Q: The target is a GerMN domain-containing protein: MTVYYVAIGDNGTSGPITGCGDSLVATTTAPVRFTDQVGPSIRTLLANKNRAVGLSGLVNVLYQSNLTYLGGELDGSTITIYLSGQFMLSGVCDIPRAKAQLEFTAMAASGATNARVFVNGRPIDDVLSLK

The starting design is an antibody Fv: VH: QVQLQESGAGLVKPSETLSLTCGVAGGSVKFYSWSWIRQPPGKGLEWIGEILRTGTANYNPSLKSRVTISVDTSKSQFSLKLSSVTAADTAVYYCARTDVSSSGYLGFGYWGQGTLVTVSS VL: DIQMTQSPSILSASVGDRVTITCRASQSIGTMLAWYQQKPGKAPTLVIYDASKLESGVPSRFSGTESGTEFTLTISSLQPDDFATYYCQQHYTDVATFGQGTKLEIK

In silico complex, binder last:
């Protein structure tokens, strides 16, 4: 399974760039036997309650958030995931980081090129007030 | 168009609490992050702190023990309390919106006009 | 705690000059830097965000660049309206900090 964490200030050197000059970095977890990788990948991300990702220097900004994966659907090239719960984020730059961790993890698990995330029935951009 | 306006007492006695409110028009206070910044007369800008839409507050370490920032969504306002003030806290106080996008840090794009608070006996 | 060191503290220049103001961060901050212009008696206004991106309505003579921990605001041809104090500001961590400011005086 592939789960995305943040290289803060990496400015796209180690992976896709995100809004505060960071890189999204893929990490591989132990393989799981599934026909659907989206649920297991998102649950693995949400279960990590540590900001530091081992000794990698990578960061999980979702570590204090209380979110639950409710399901997902793949339609063409777009993966949609549904969450419930509450974000708990430490700083303003954690807002785009949290969105990117969820979206890139879902896209990697599904093969999609686009992602939509809903939290408590609302689009994540509304929940996080991203411009 | 978002508009910010500081209000509160312009004169505060030493050892008392400085209390300011920022009124927010043209947008929702609960959906954004908000900062307080101050500027002593003739001096530079000093960030005081901010409150995120998630309710988390972050403060300048030099002020952290004396600062509280809070939001009142029913009144479309956020506020600053600075306790145990001295003459060194005399400054123009600004409120601002902290903006970020998925593509970059956007800074403080919206500022109030500022209000002078004088700490004097 | 990230310190932002601006130089120079005061810069005197003539209309039409190319001027450069520098801000150095005490550690890597990626592109999490903004530049503000402040005229006497007024609130600061955003000029540059994300280290190099021009805020809407700001004249194209303003530009920002970065190299490592060094950030530069450049005005390519100084105009009378550009007389002001300029601040850099980082928000890479949960704590924001401003540089001490650069007063740009027009001769």
């Amino acid at each position: 399974m592939t789960v995305y964490y943040v290289a803060i200030g990496d400015n796209g050197t180690s992976g896709p760039i995100t809004g505060c000059g960071d890189s999204l970095v893929a990490t591989t977890t132990a393989p799981v036997r599934f026909t659907d990788q989206v649920g297991p990948s998102i649950r693995t991300l949400l279960a990590n309650k540590n900001r530091a990702v081992g000794l990698s220097g990578l960061v999980n900004v979702l570590y204090q958030s209380n979110l639950t994966y409710l399901g997902g659907e793949l339609d063409g090239s777009t993966i949609t995931i549904y969450l419930s719960g509450q974000f708990m984020l430490s700083g303003v730059c954690d807002i785009p980081r949290a969105k990117a961790q969820l979206e890139f993890t879902a896209m990697a698990a599904s093969g999609a090129t686009n992602a939509r995330v809903f939290v408590n029935g609302r689009p994540i951009d509304d929940v996080l007030s991203l411009k | 168009q978002v508009q910010l306006q500081e209000s509160g007492a312009g004169l505060v006695k030493p050892s008392e609490t400085l209390s300011l409110t920022c009124g927010v028009a043209g947008g929702s206070v609960k959906f954004y992050s908000w900062s307080w910044i101050r500027q002593p007369p003739g001096k530079g800008l000093e960030w005081i702190g901010e409150i995120l839409r998630t309710g988390t507050a972050n403060y300048n370490p030099s002020l952290k023990s004396r600062v509280t920032i809070s939001v009142d969504t029913s009144k479309s306002q956020f506020s600053l309390k600075l306790s145990s003030v001295t003459a060194a806290d005399t400054a123009v106080y600004y409120c601002a919106r902290t903006d970020v996008s998925s593509s970059g840090y956007l800074g403080f794009g919206y500022w109030g006009q500022g209000t002078l608070v004088t700490v004097s006996s | 705690d990230i310190q932002m060191t601006q130089s120079p503290s005061i810069l005197s220049a003539s209309v039409g000059d190319r001027v450069t103001i520098t801000c150095r961060a005490s550690q890597s901050i990626g592109t999490m830097l903004a530049w503000y212009q402040q005229k006497p008696g007024k609130a600061p206004t955003l000029v540059i965000y994300d280290a190099s991106k021009l805020e809407s309505g700001v004249p194209s003579r303003f530009s920002g660049t970065e190299s490592g921990t060094e950030f530069t605001l450049t005005i390519s041809s100084l105009q009378p309206d550009d007389f002001a104090t300029y601040y850099c500001q980082q928000h890479y961590t949960d704590v924001a900090t401003f540089g001490q400011g650069t007063k740009l005086e027009i001769k």

How does it sit on the target?

A: Heavy CDR-H2 lies along target F87 to V92 and reaches D126 to S129, while CDR-H3 spans target G19, V92, I95, P96 and K131. The light chain meets target I8, G9, C20, S90 and V92. Numbering is sequential along each chain, following no antibody scheme. All structures and effects on binding here are computed, with nothing measured.

Q: What does heavy D99→E do in CDR-H3?

A: Predicted affinity decreases, so the start remains the baseline. Aspartate rests against target K131 and forms a salt bridge with it. Glutamate keeps the charge but adds a carbon, which may spoil the fit, though the variant cannot be placed reliably enough to tell.

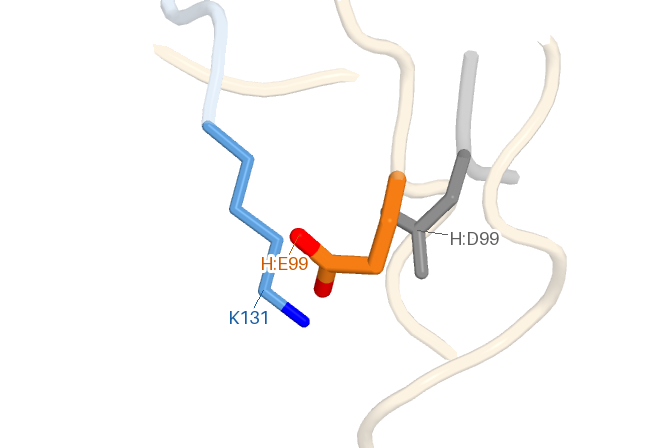
Heavy D99→E beside target K131, with the old side chain gray, the new one orange and the target blue. Here and below, any dashes link polar atoms that lie close in one sampled model; some don't hold up in repeat predictions, and the text doesn't count them.

Q: And heavy F31→K, in CDR-H1?

A: This variant is expected to be a stronger binder and becomes the baseline. Both residues hydrogen-bond to target S129 through their backbone, so the contacts do not explain the gain. Lysine may better suit a polar edge near target D126.

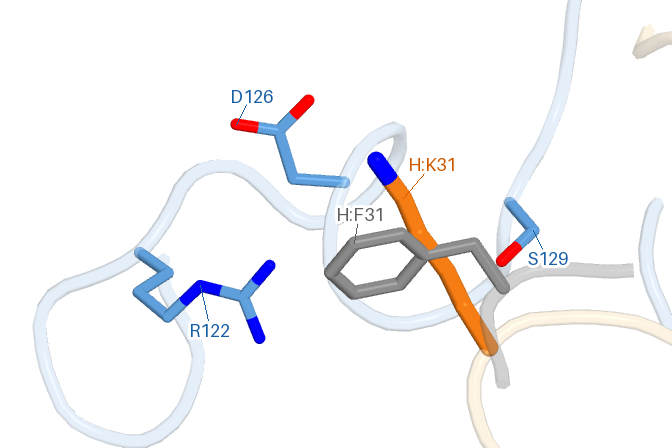
Heavy F31→K with target R122, D126 and S129.

Q: What about light T31→S, in CDR-L1?

A: Predicted affinity is about the same, and threonine stays. It only grazes target G21, and serine makes no lasting contact. A salt bridge appears between heavy K31 and target D126, without a net benefit.

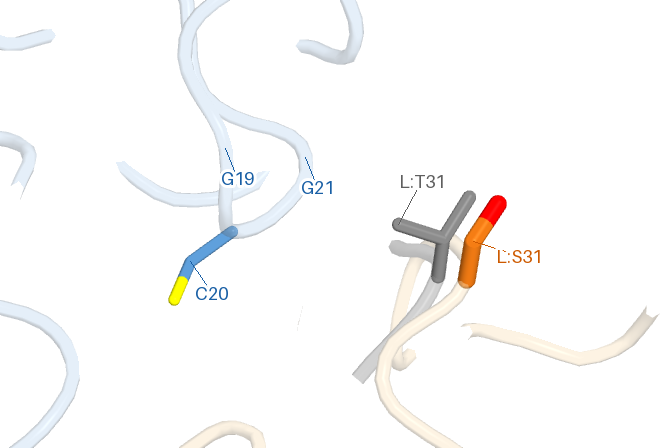
Light T31→S with target G19, C20 and G21.

Q: How does heavy Y32→N fare in CDR-H1?

A: It is expected to bind about equally well, so the baseline stands. Tyrosine lies against target S129, whereas asparagine merely brushes S129 and K131. Heavy S101 gains contact with target K131 while heavy D99 loses its salt bridge there, shifts that may offset each other.

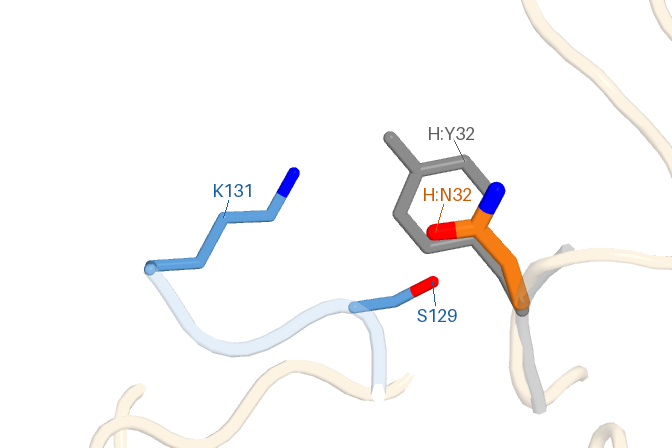
Heavy Y32→N with target S129 and K131.

Q: What happens with heavy S103→G, in CDR-H3?

A: Predicted affinity holds steady, and the change is dropped. Either residue scarcely reaches target G19, suggesting that the hydroxyl contributes little. Elsewhere, heavy S101 meets target K131 and heavy T56 loses contact with target S90.

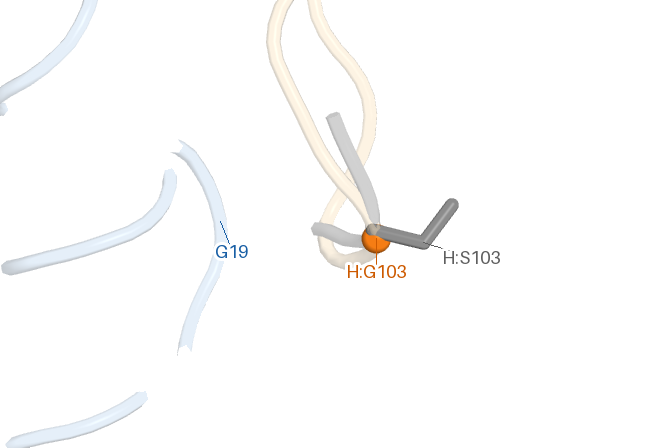
Heavy S103→G beside target G19.

Q: And light M32→V, in CDR-L1?

A: Predicted affinity increases, and valine joins the baseline. Methionine contacts target C20 and C93, while valine touches only C20, so added contact is not the explanation. Perhaps a compact hydrophobic side chain covers this spot while giving up less flexibility.

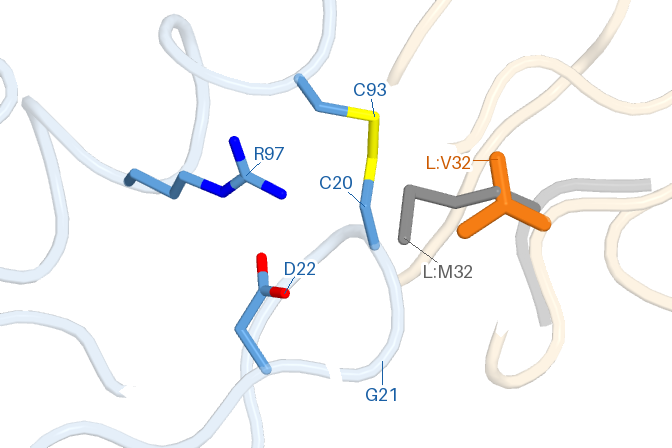
Light M32→V with target C20, G21, D22 and C93.

Q: What does light G30→S do in the same loop?

A: The variant is expected to be a stronger binder and is carried forward. Glycine has no consistent contact, but serine sits against target G9 and hydrogen-bonds to the backbone of target G21. That small polar anchor plausibly outweighs the loss of a hydrogen bond from light Y92 to the backbone of target G9.

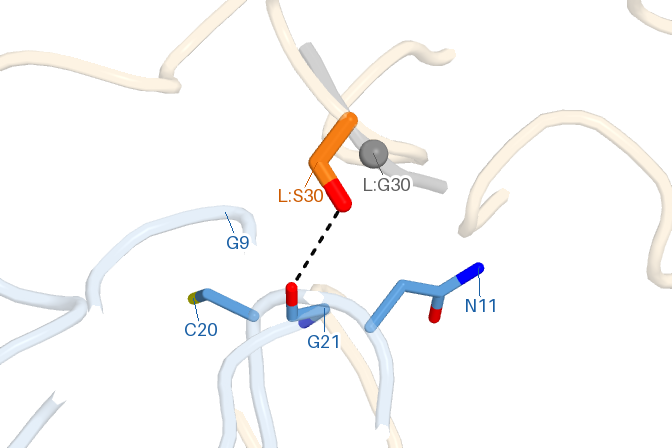
Light G30→S with target G9, N11, C20 and G21.

Q: How about heavy T56→V, in CDR-H2?

A: This one is expected to be a weaker binder, so threonine stays. Valine has a similar shape and still contacts target S90, but lacks the hydroxyl that bonds to the backbone of target L89. Heavy T54 picks up a bond to that backbone, yet heavy L52 and R53 lose contacts. The hydroxyl may help seat the whole loop.

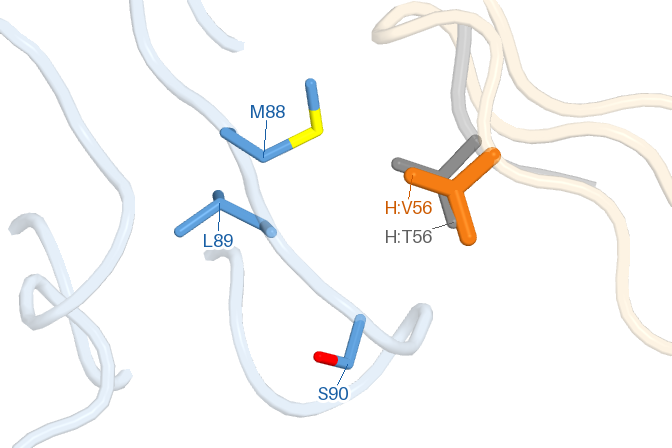
Heavy T56→V with target M88, L89 and S90.

Q: What comes of heavy R53→L, also in CDR-H2?

A: Predicted affinity increases, making this the baseline. Arginine hydrogen-bonds to target S129 and the backbones of D126 and V127, but brings its positive charge close to target R122. Leucine gives up those bonds and nestles against target L128. Heavy K31 also gains a salt bridge with target D126, and heavy S102 a hydrogen bond to target K99. Relief from repulsion and these new contacts probably repay the loss.

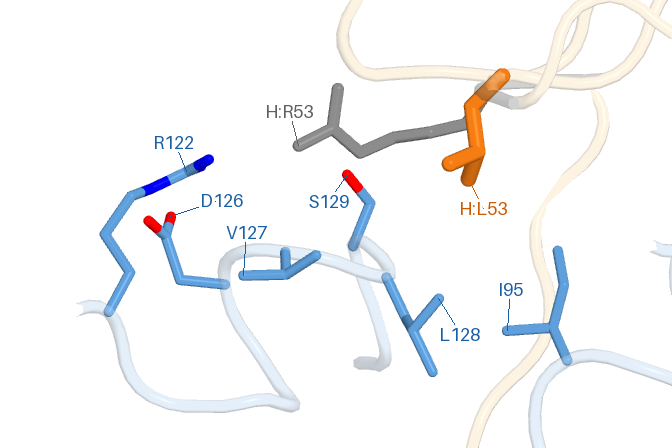
Heavy R53→L with target R122, D126, V127, L128 and S129.

Q: And its neighbor, heavy T54→Y?

A: With tyrosine, predicted affinity decreases, and the baseline is unchanged. Threonine contacts target F87 and L89. Tyrosine keeps F87, reaches target V127 and hydrogen-bonds to the backbones of L89 and V127. However, heavy T56 loses its hold on target L89 and S90, so the bulky ring may displace a useful neighbor.

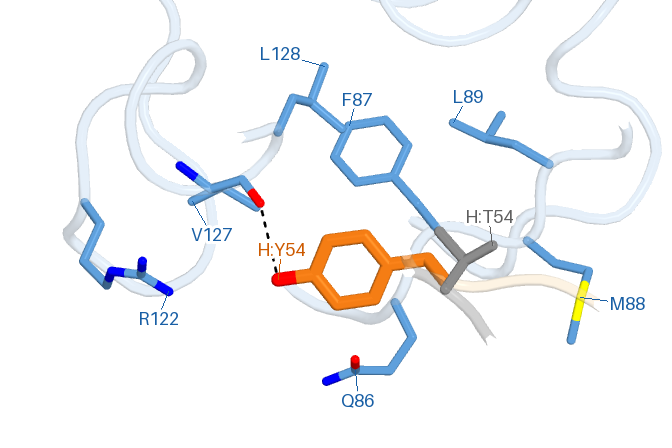
Heavy T54→Y with target F87, L89 and V127.

Q: What does heavy V100→I do in CDR-H3?

A: It leaves predicted affinity essentially level, and valine is retained. Both residues contact target I95 and P96 and share a backbone hydrogen bond with target K131. Isoleucine also reaches target V92 and C93, but valine may already cover enough of this hydrophobic patch.

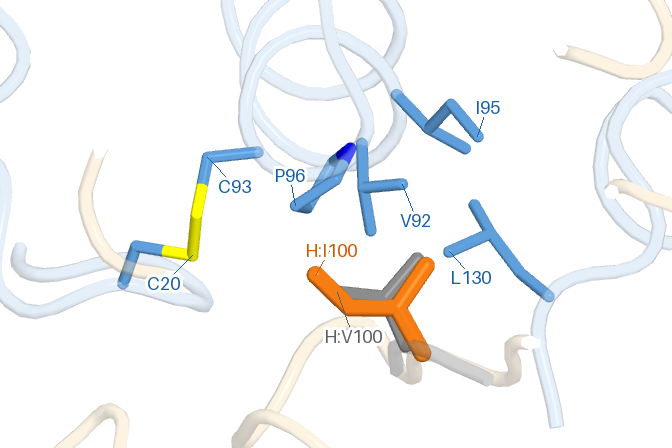
Heavy V100→I with target V92, C93, I95 and P96.

Q: What about heavy L52→E, in CDR-H2?

A: The variant is expected to be a far weaker binder and is set aside. Leucine fits against target L89, G91 and V92. No reliable placement emerges with glutamate, but burying a charge against that nonpolar surface would likely be costly.

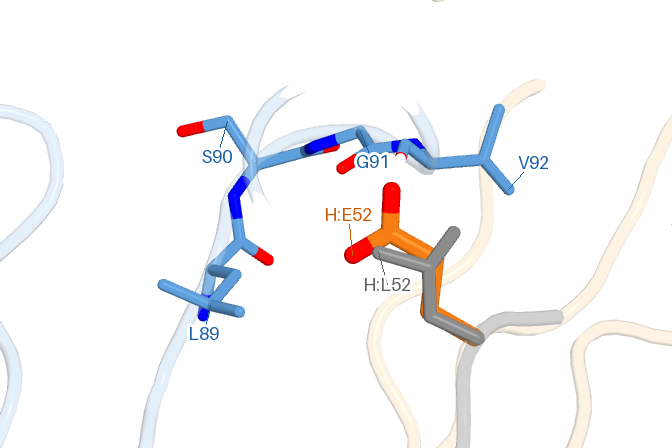
Heavy L52→E, laid onto the earlier design's pose, with target L89, S90, G91 and V92.

Q: How does heavy S101→Q fare in CDR-H3?

A: Predicted affinity hardly moves, so serine stays. Serine contacts target K131, while glutamine adds target L130 and bonds to the backbones of S129 and K131. Among other shifts, heavy V100 and S102 lose their hydrogen bonds to target K131 and K99 respectively, which suggests an even trade.

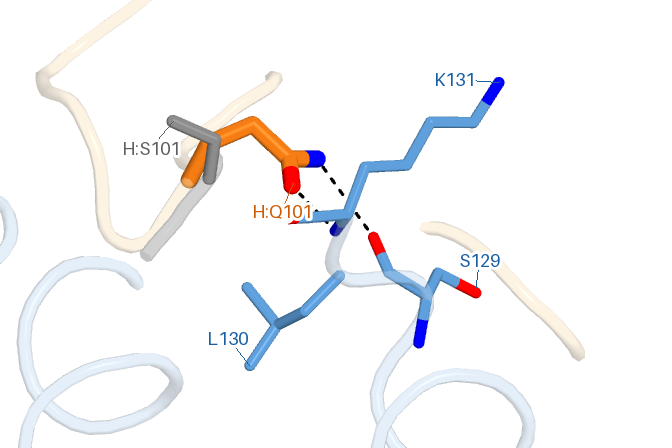
Heavy S101→Q with target S129, L130 and K131.

Q: And heavy R97→E, in the same loop?

A: It is expected to bind much like the baseline and is not kept. Arginine puts a like charge near target K131, whereas glutamate forms a salt bridge with it, and heavy Y32 gains contact there too. These favorable-looking contacts do not explain the flat result.

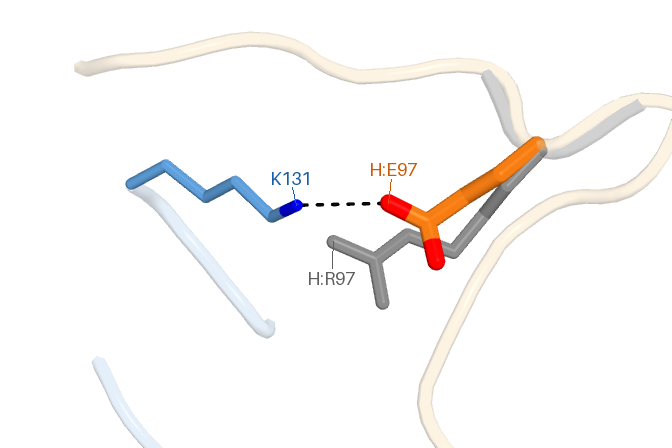
Heavy R97→E beside target K131.

Q: Which design comes out best overall?

A: The one carrying heavy F31→K and R53→L with light G30→S and M32→V. It is expected to be a far stronger binder than the start, and its interface is predicted with confidence.

Its sequence is: VH: QVQLQESGAGLVKPSETLSLTCGVAGGSVKKYSWSWIRQPPGKGLEWIGEILLTGTANYNPSLKSRVTISVDTSKSQFSLKLSSVTAADTAVYYCARTDVSSSGYLGFGYWGQGTLVTVSS VL: DIQMTQSPSILSASVGDRVTITCRASQSISTVLAWYQQKPGKAPTLVIYDASKLESGVPSRFSGTESGTEFTLTISSLQPDDFATYYCQQHYTDVATFGQGTKLEIK

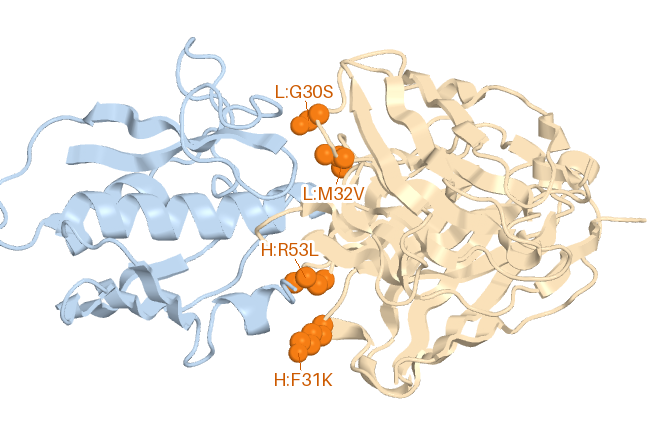
The whole final complex, with the target pale blue, the binder pale orange and the side chains that differ from the start as orange spheres.

Q: What does this target want from a binder?

A: The predictions favor modest hydrophobic side chains on its nonpolar patches: heavy L52 against target L89 and V92, heavy L53 against target L128, heavy V100 against target I95 and P96, and light V32 against target C20. Around these, they favor small hydroxyl residues that bond to the target backbone, heavy T56 to L89 and light S30 to G21. For charge, they favor lysine at heavy 31 near target D126 and aspartate at heavy 99 beside target K131.

They argue against glutamate at heavy 52 above all, and also against arginine at heavy 53, a bulky ring at heavy 54, losing the hydroxyl at heavy 56 and lengthening the acid at heavy 99. Extra contacts at heavy 97, 100 and 101 bring no clear predicted gain, so a new contact is best weighed together with what its neighbors keep or lose.